# Designing a minibinder for a Flavobacteriaceae DUF4369 domain-containing protein

Target sequence: MKKKLTLIILLFYIVSCKTSKEPVKIKFTNSTQEVILFYSKKMNTVSVISLPFDIEIINSYSEEKAFRNYTYNYGNQLKGNPIQFYLVDNKELIKQSFSEEKYIDSKKTNKYLIKSKHFVDTTKFNRHFFKPYIEKMQSLKQDTLNIGTISQLKAKHKDLLDQLIKNDSVSFLFYDKKTKSGFKKETLAVEY

Starting binder: QEELTDDELYDLIQQADDNVSDKISEWSSLQDKYYDDDIDEDELNQIIENTLYEFLYYYFENKQ

Structure prediction before any mutation:
Amino acid sequence: MKKKLTLIILLFYIVSCKTSKEPVKIKFTNSTQEVILFYSKKMNTVSVISLPFDIEIINSYSEEKAFRNYTYNYGNQLKGNPIQFYLVDNKELIKQSFSEEKYIDSKKTNKYLIKSKHFVDTTKFNRHFFKPYIEKMQSLKQDTLNIGTISQLKAKHKDLLDQLIKNDSVSFLFYDKKTKSGFKKETLAVEY
Amino acid sequence: QEELTDDELYDLIQQADDNVSDKISEWSSLQDKYYDDDIDEDELNQIIENTLYEFLYYYFENKQ
Repeated sequence: MKKKLTLIILLFYIVSCKTSKEPVKIKFTNSTQEVILFYSKKMNTVSVISLPFDIEIINSYSEEKAFRNYTYNYGNQLKGNPIQFYLVDNKELIKQSFSEEKYIDSKKTNKYLIKSKHFVDTTKFNRHFFKPYIEKMQSLKQDTLNIGTISQLKAKHKDLLDQLIKNDSVSFLFYDKKTKSGFKKETLAVEY
Repeated sequence: QEELTDDELYDLIQQADDNVSDKISEWSSLQDKYYDDDIDEDELNQIIENTLYEFLYYYFENKQ
């Protein structure tokens, strides 16, 4: 029977039900994690800023879902490094192996922490912001520096944060038997 | 599920190898500029596997 699911689908749009069986939803949540600067001795300056992103991956489907690959897509010309990816379990951070499948049980939500590594050229980009931190790291001979929470950066330096994450996104390849590749790519624009 | 001929499989492997080599080269250059330390094995594996799986994803999704 080729019943017109078209009518039902239109009704779902009106009552905020989207396409039936959208089993995976990804959203950013408020982060309490810190922003970290990395110092390069070769450049004699800060060269990386690491930003935390808390996300939830929600499996509303009646079967387990799995992904292996996660990609942080740096949208600006400055590029960045591969990310660190953690499962959040009872306030513990469990570093995820990139080479293993990550499972989300039927009807469950998993929480993850992403730590980016944005490359920055502090001679050209936001020099006034970085200067006191560069001097502090040089004085203390520290390779890393915690410069406060992401909430504090957002409150005091929103323009810097917006420039860093402009056109950034995260992608996941979920296993999906119904696609030609065997995967369904889910991409979400980065936001705070 | 689609089957590949031997020629198609060979071409796919060559294209995948080229894409991965290009990404490693690009990333190594940036890493050398912005980091003091040698290449991290986990980060290298991310570059390799992401490049490979994304290439295969698009290859098969676009295949007739």

All structures and outcomes here are a structural model's predictions, plausible but never checked by measurement.

## The binder's connecting loop and second helix

Q: Would Q to F at position 31, D to N at 36 and E to D at 43 strengthen the binder's grip?

A: No, the predicted grip weakens greatly, and no reliable pose emerges. Binder Q31 hydrogen-bonds to target N81, which phenylalanine cannot do. Loop residue D36 bonds to target S40 and the K41 and K42 backbone, while E43 pairs with target K117. Removing one charge and shortening the other may disturb both anchors.

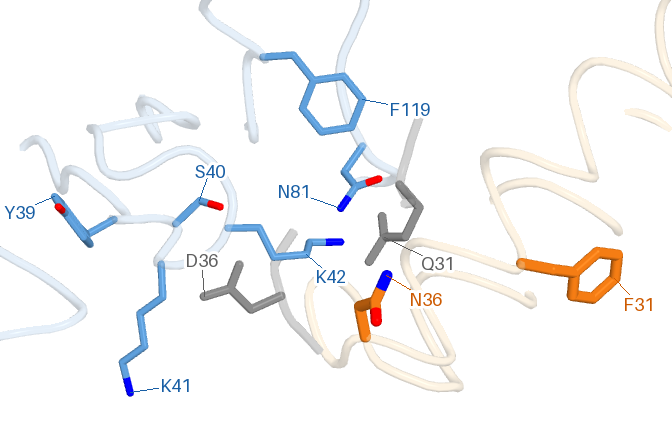
Positions 36 (D to N) and 31 (Q to F), overlaid on the earlier pose, with old side chains gray, new ones orange and target residues, including S40, K42 and N81, blue. Throughout, dashed lines are the polar contacts of just the one model drawn; the text counts only contacts that most of the models share.

Q: Would you keep N to Y at position 50, E to W at 54 and E to Q at 61?

A: Drop them; predicted binding suffers badly, with no trustworthy pose. On the second helix, N50 hydrogen-bonds to target N69, T71 and the Y70 backbone, and E61 bonds to target K180 and S181. Large rings at 50 and neighbouring 54 may crowd this polar patch.

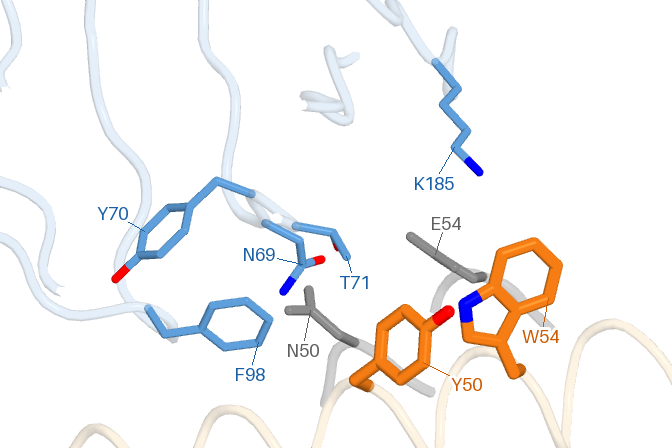
N to Y at 50 and E to W at 54, beside target N69, T71 and K185.

Q: What's the likely effect of E to L at position 43, L to E at 56 and Y to Q at 58?

A: Likely a loss in binding. Binder L43 still rests against target P82 but cannot form the salt bridge to K117, and Q58 loses tyrosine's hydrogen bond to target K185. Position 56 has no steady contact either way, so the lost polar links are a plausible cause.

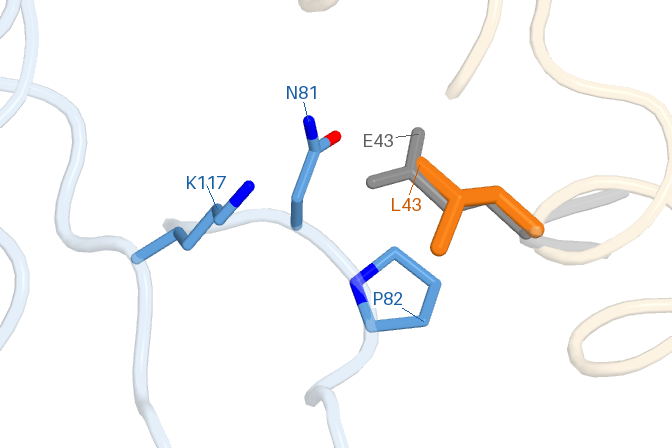
E to L at 43, beside target N81, P82 and K117.

Q: Would N to Q at position 50, F to A at 60 and E to A at 61 tighten the hold?

A: No, the modelled hold is far weaker and the pose uncertain. The alanines remove the binder's ring against target S181 and its carboxylate bonding to K180 and S181. Glutamine keeps the amide at 50 but may overreach target N69 and T71.

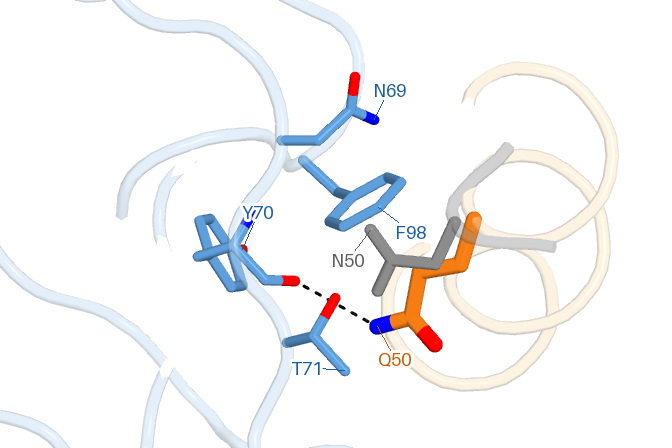
N to Q at 50, beside target N69, Y70 and T71.

## The face opposite target R68 and the patch around F119

Q: Would you keep or drop E to D at position 49, Y to E at 53 and L to K at 56?

A: Drop them; expected binding falls steeply, and the binder finds no dependable placement. Binder Y53 lies against target R68, N69 and F183, and glutamate probably substitutes poorly for that broad ring. The other replacements could also contribute.

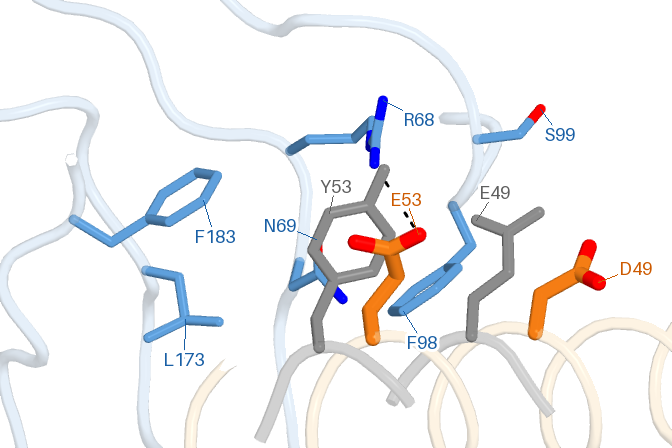
Y to E at 53 and E to D at 49, beside target R68, N69 and F183.

Q: What should we expect from Y to F at position 35, E to D at 49 and Y to M at 53?

A: Likely no real change, so the starting design stays. Binder F35 keeps tyrosine's packing on target V48, N81 and F119. D49 trades bonds to target N69 and S99 for a salt bridge with R68, and M53 still covers N69 and F183. With D49 tolerated here, the previous loss probably came from a charge at 53 or 56.

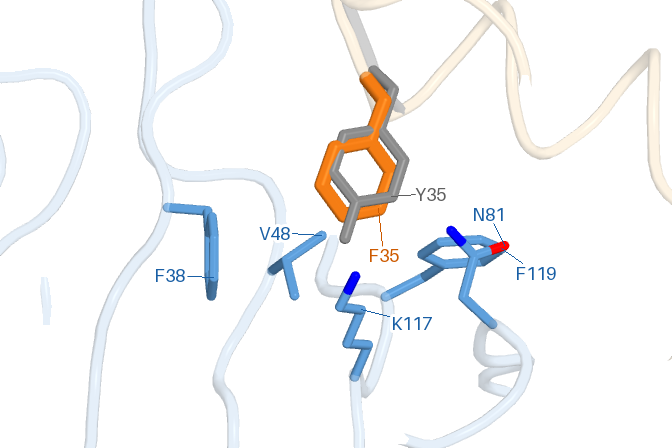
Y to F at 35, beside target V48, N81 and F119.

Q: Would Y to S at position 35, E to K at 49 and E to D at 54 strengthen the grip?

A: Yes, predicted binding strengthens, and all three carry forward into the best design so far. Binder D54 forms a salt bridge with target K185, which E54 only grazed. S35 gives up the ring's packing but keeps its backbone bond to target K42, and K49 retains only packing on target F98. The new bridge may help, but no replacement is tested alone.

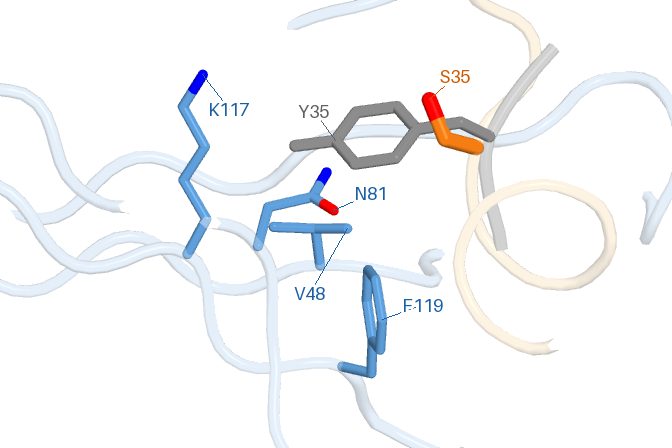
Y to S at 35, beside target V48, N81 and F119.

Q: Would you keep L to K at position 30, Y to F at 34 and D to E at 42?

A: Drop them; predicted binding collapses, leaving no credible pose. On the first helix, L30 packs against target F119, and Y34 nestles among target M43, S47, L78, F119 and V120. Binder D42 only brushes target F98. A lysine beside the greasy patch is the likeliest culprit.

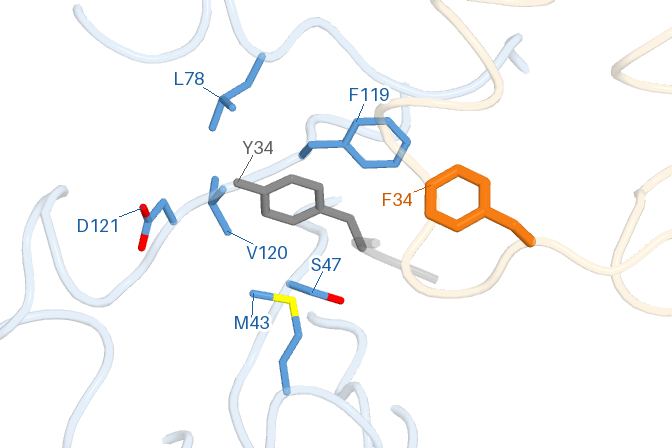
Y to F at 34, overlaid on the earlier pose, beside target M43, L78, F119 and V120.

## Around target P82 and S181

Q: What's the likely effect of E to S at position 26, E to A at 43 and I to S at 47?

A: Likely a large loss, with no settled pose. Binder E26 hardly reaches target K79, but E43 and I47 both cover target P82. Shrinking them probably exposes that proline, and alanine cannot bridge to target K117.

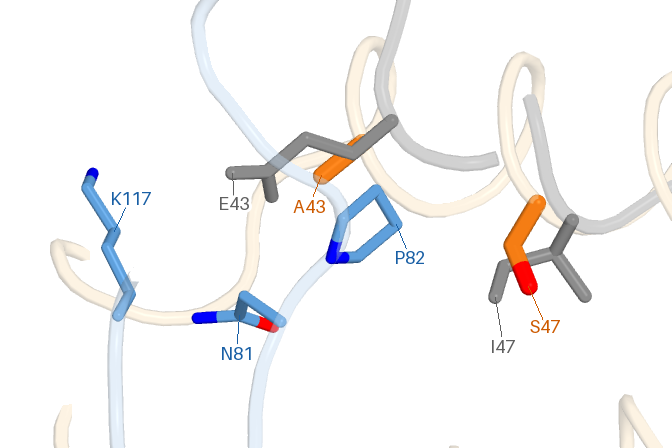
E to A at 43 and I to S at 47, beside target N81, P82 and K117.

Q: Would E to P at position 43, Y to F at 58 and E to D at 61 improve the hold?

A: No, the computed hold weakens sharply. Binder P43 still meets target P82 but loses the K117 bridge, and proline may strain the helix. The shorter D61 keeps bonds to target K180 and S181 but misses T179. F58 loses a faint contact with target K185.

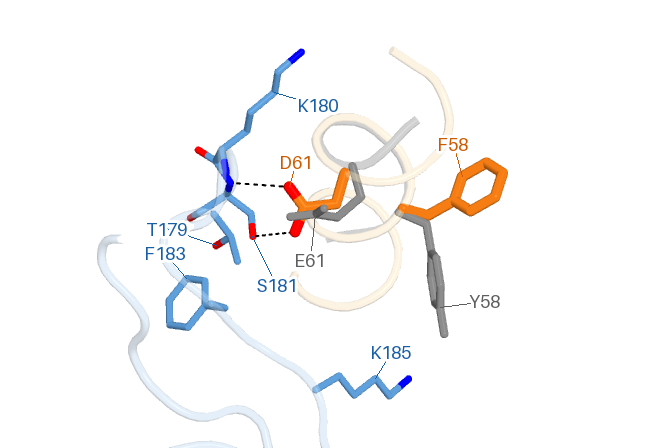
E to D at 61 and Y to F at 58, beside target T179, S181 and K185.

## The binder's position 34 and its partners on the second helix

Q: Would you keep Y to V at position 34, E to Y at 43 and E to Q at 61?

A: Drop them; predicted binding suffers greatly. The binder shifts, and neither V34 nor Q61 holds a steady contact. Y43 hydrogen-bonds to target N81 but gives up K117. Valine is probably too short to fill the ring's place among target M43, L78 and F119.

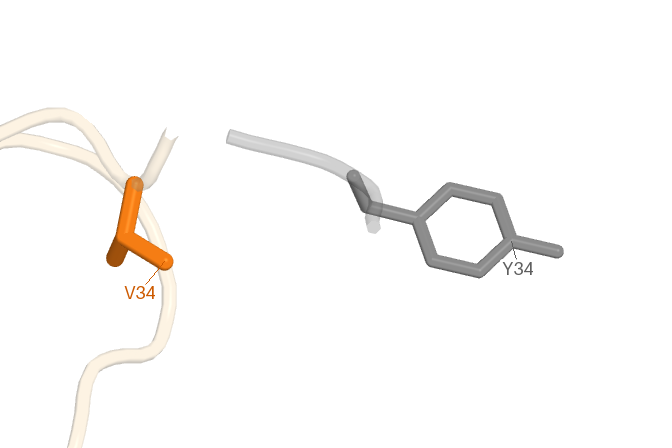
Y to V at 34, with the old binder overlaid on the new pose and no target residue near enough to draw.

Q: What's the likely effect of Y to F at position 34, K to D at 49 and D to E at 54?

A: Likely a gain, and this becomes the best design so far. Binder D49 adds a salt bridge with target R68 and a hydrogen bond to N69, a plausible source of the improvement. E54 keeps the bridge to target K185, so either acid can reach it. F34 preserves all of tyrosine's contacts, suggesting that the hydroxyl is dispensable and that the earlier failure with F34 arose at 30 or 42.

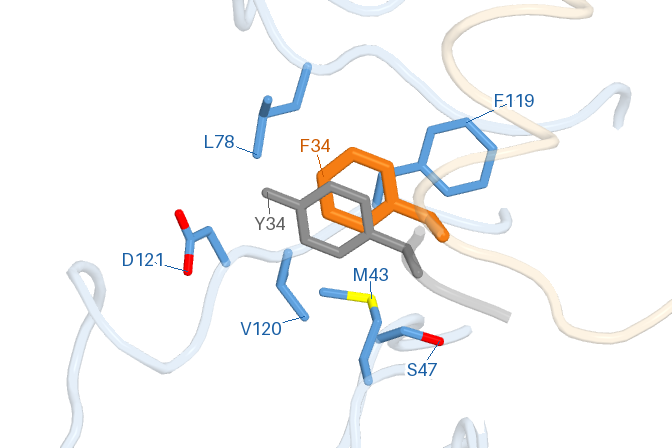
Y to F at 34, beside target M43, S47, L78, F119 and V120.

## The binder's loop and chain ends

Q: Would D to Q at position 36, L to Y at 56 and E to N at 61 strengthen the grip?

A: No, the predicted grip is much weaker and the pose moves. Binder Q36 bonds to the target's Y39 backbone, abandoning the bonds to S40, K41 and K42. Y56 loses leucine's packing on target I9 and F12, and N61 bonds only to S181. Short, charged aspartate probably suits the backbone groups near 36 better.

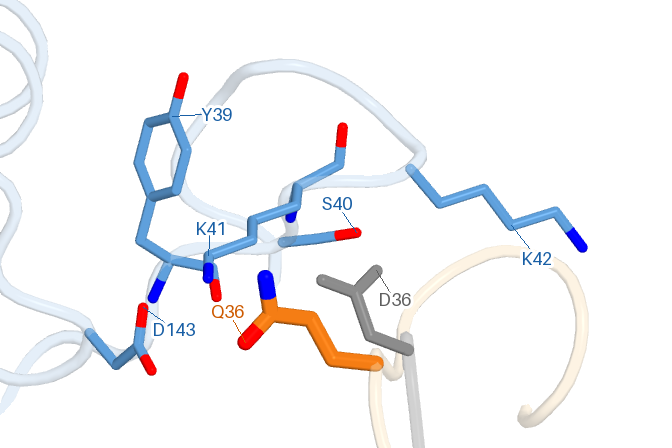
D to Q at 36, beside target Y39, S40, K41 and K42.

Q: Would you keep Q to M at position 1, K to Q at 33 and S to M at 35?

A: Drop them; modelled binding suffers. Binder positions 1 and 33 make little contact before or after. M35 adds packing on target V48 and F119, yet binder D49 loses its bond to target N69. Extra packing guarantees nothing, and these contacts don't clearly explain the loss.

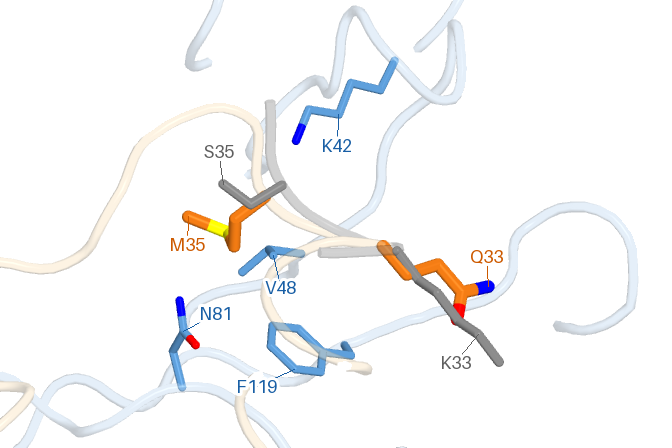
S to M at 35 and K to Q at 33, beside target K42, V48 and F119.

Q: What should we expect from Q to W at position 1, S to R at 35 and E to G at 54?

A: Likely a large loss, without a reliable pose. Glycine removes the bridge to target K185 and may loosen the helix, while arginine brings positive charge near target K42. Binder Q1 only skims target Y13 and K180, so tryptophan's role is unclear.

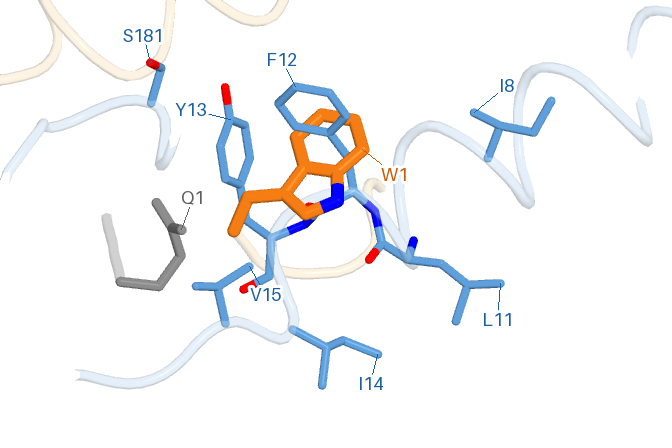
Q to W at 1, overlaid on the earlier pose, beside target F12, Y13 and S181.

Q: Would K to E at position 33, F to L at 60 and E to Y at 61 tighten the hold?

A: No, the expected hold weakens greatly and the binder shifts. Binder L60 loses phenylalanine's contacts with target Y13 and S181. Y61 merely leans on target K180, giving up hydrogen bonds to T179, K180 and S181. E33 stays peripheral, so the damage probably lies at 60 and 61.

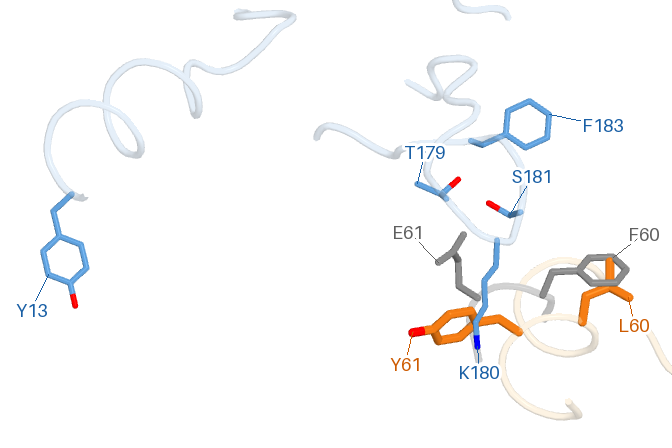
E to Y at 61 and F to L at 60, beside target Y13, T179, K180 and S181.

## What this target wants from a binder

The best design overall comes from step 12. It differs from the start at F34, S35 and D49, and is predicted to bind better, with a confidently modelled interface.

Final binder: QEELTDDELYDLIQQADDNVSDKISEWSSLQDKFSDDDIDEDELNQIIDNTLYEFLYYYFENKQ

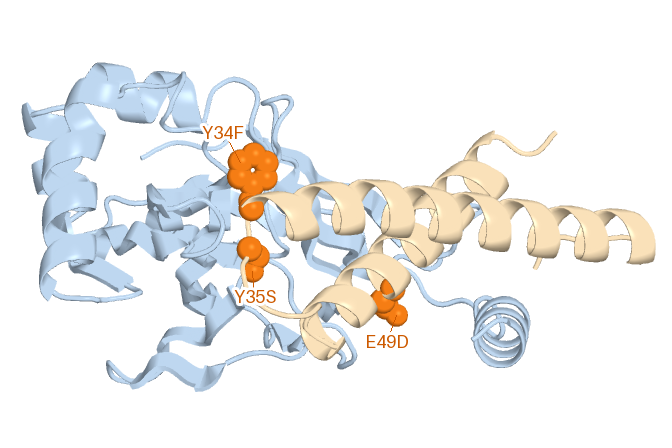
The final complex, with the target pale blue, the binder pale orange and side chains that differ from the start as orange spheres.

The predictions favor acidic binder residues at several anchors: D36 for target S40 to K42, E43 for K117, D49 for R68, either acid at 54 for K185, and E61 for T179 to S181. Compact N50 suits the polar groups of target N69 to T71.

Between these anchors, they favor hydrophobic cover: binder L30 and an aromatic ring at 34 around target F119, I47 on P82, Y53 (or possibly methionine) against F183, L56 on I9 and F12, and F60 on Y13. Position 35 can be as small as serine.

They disfavor charges at 30, 53 and 56, shrinking 34, 47 or 60, enlarging 50, and replacing the acids at 36, 43 or 61, even conservatively. Every step combines replacements, so each preference remains an inference.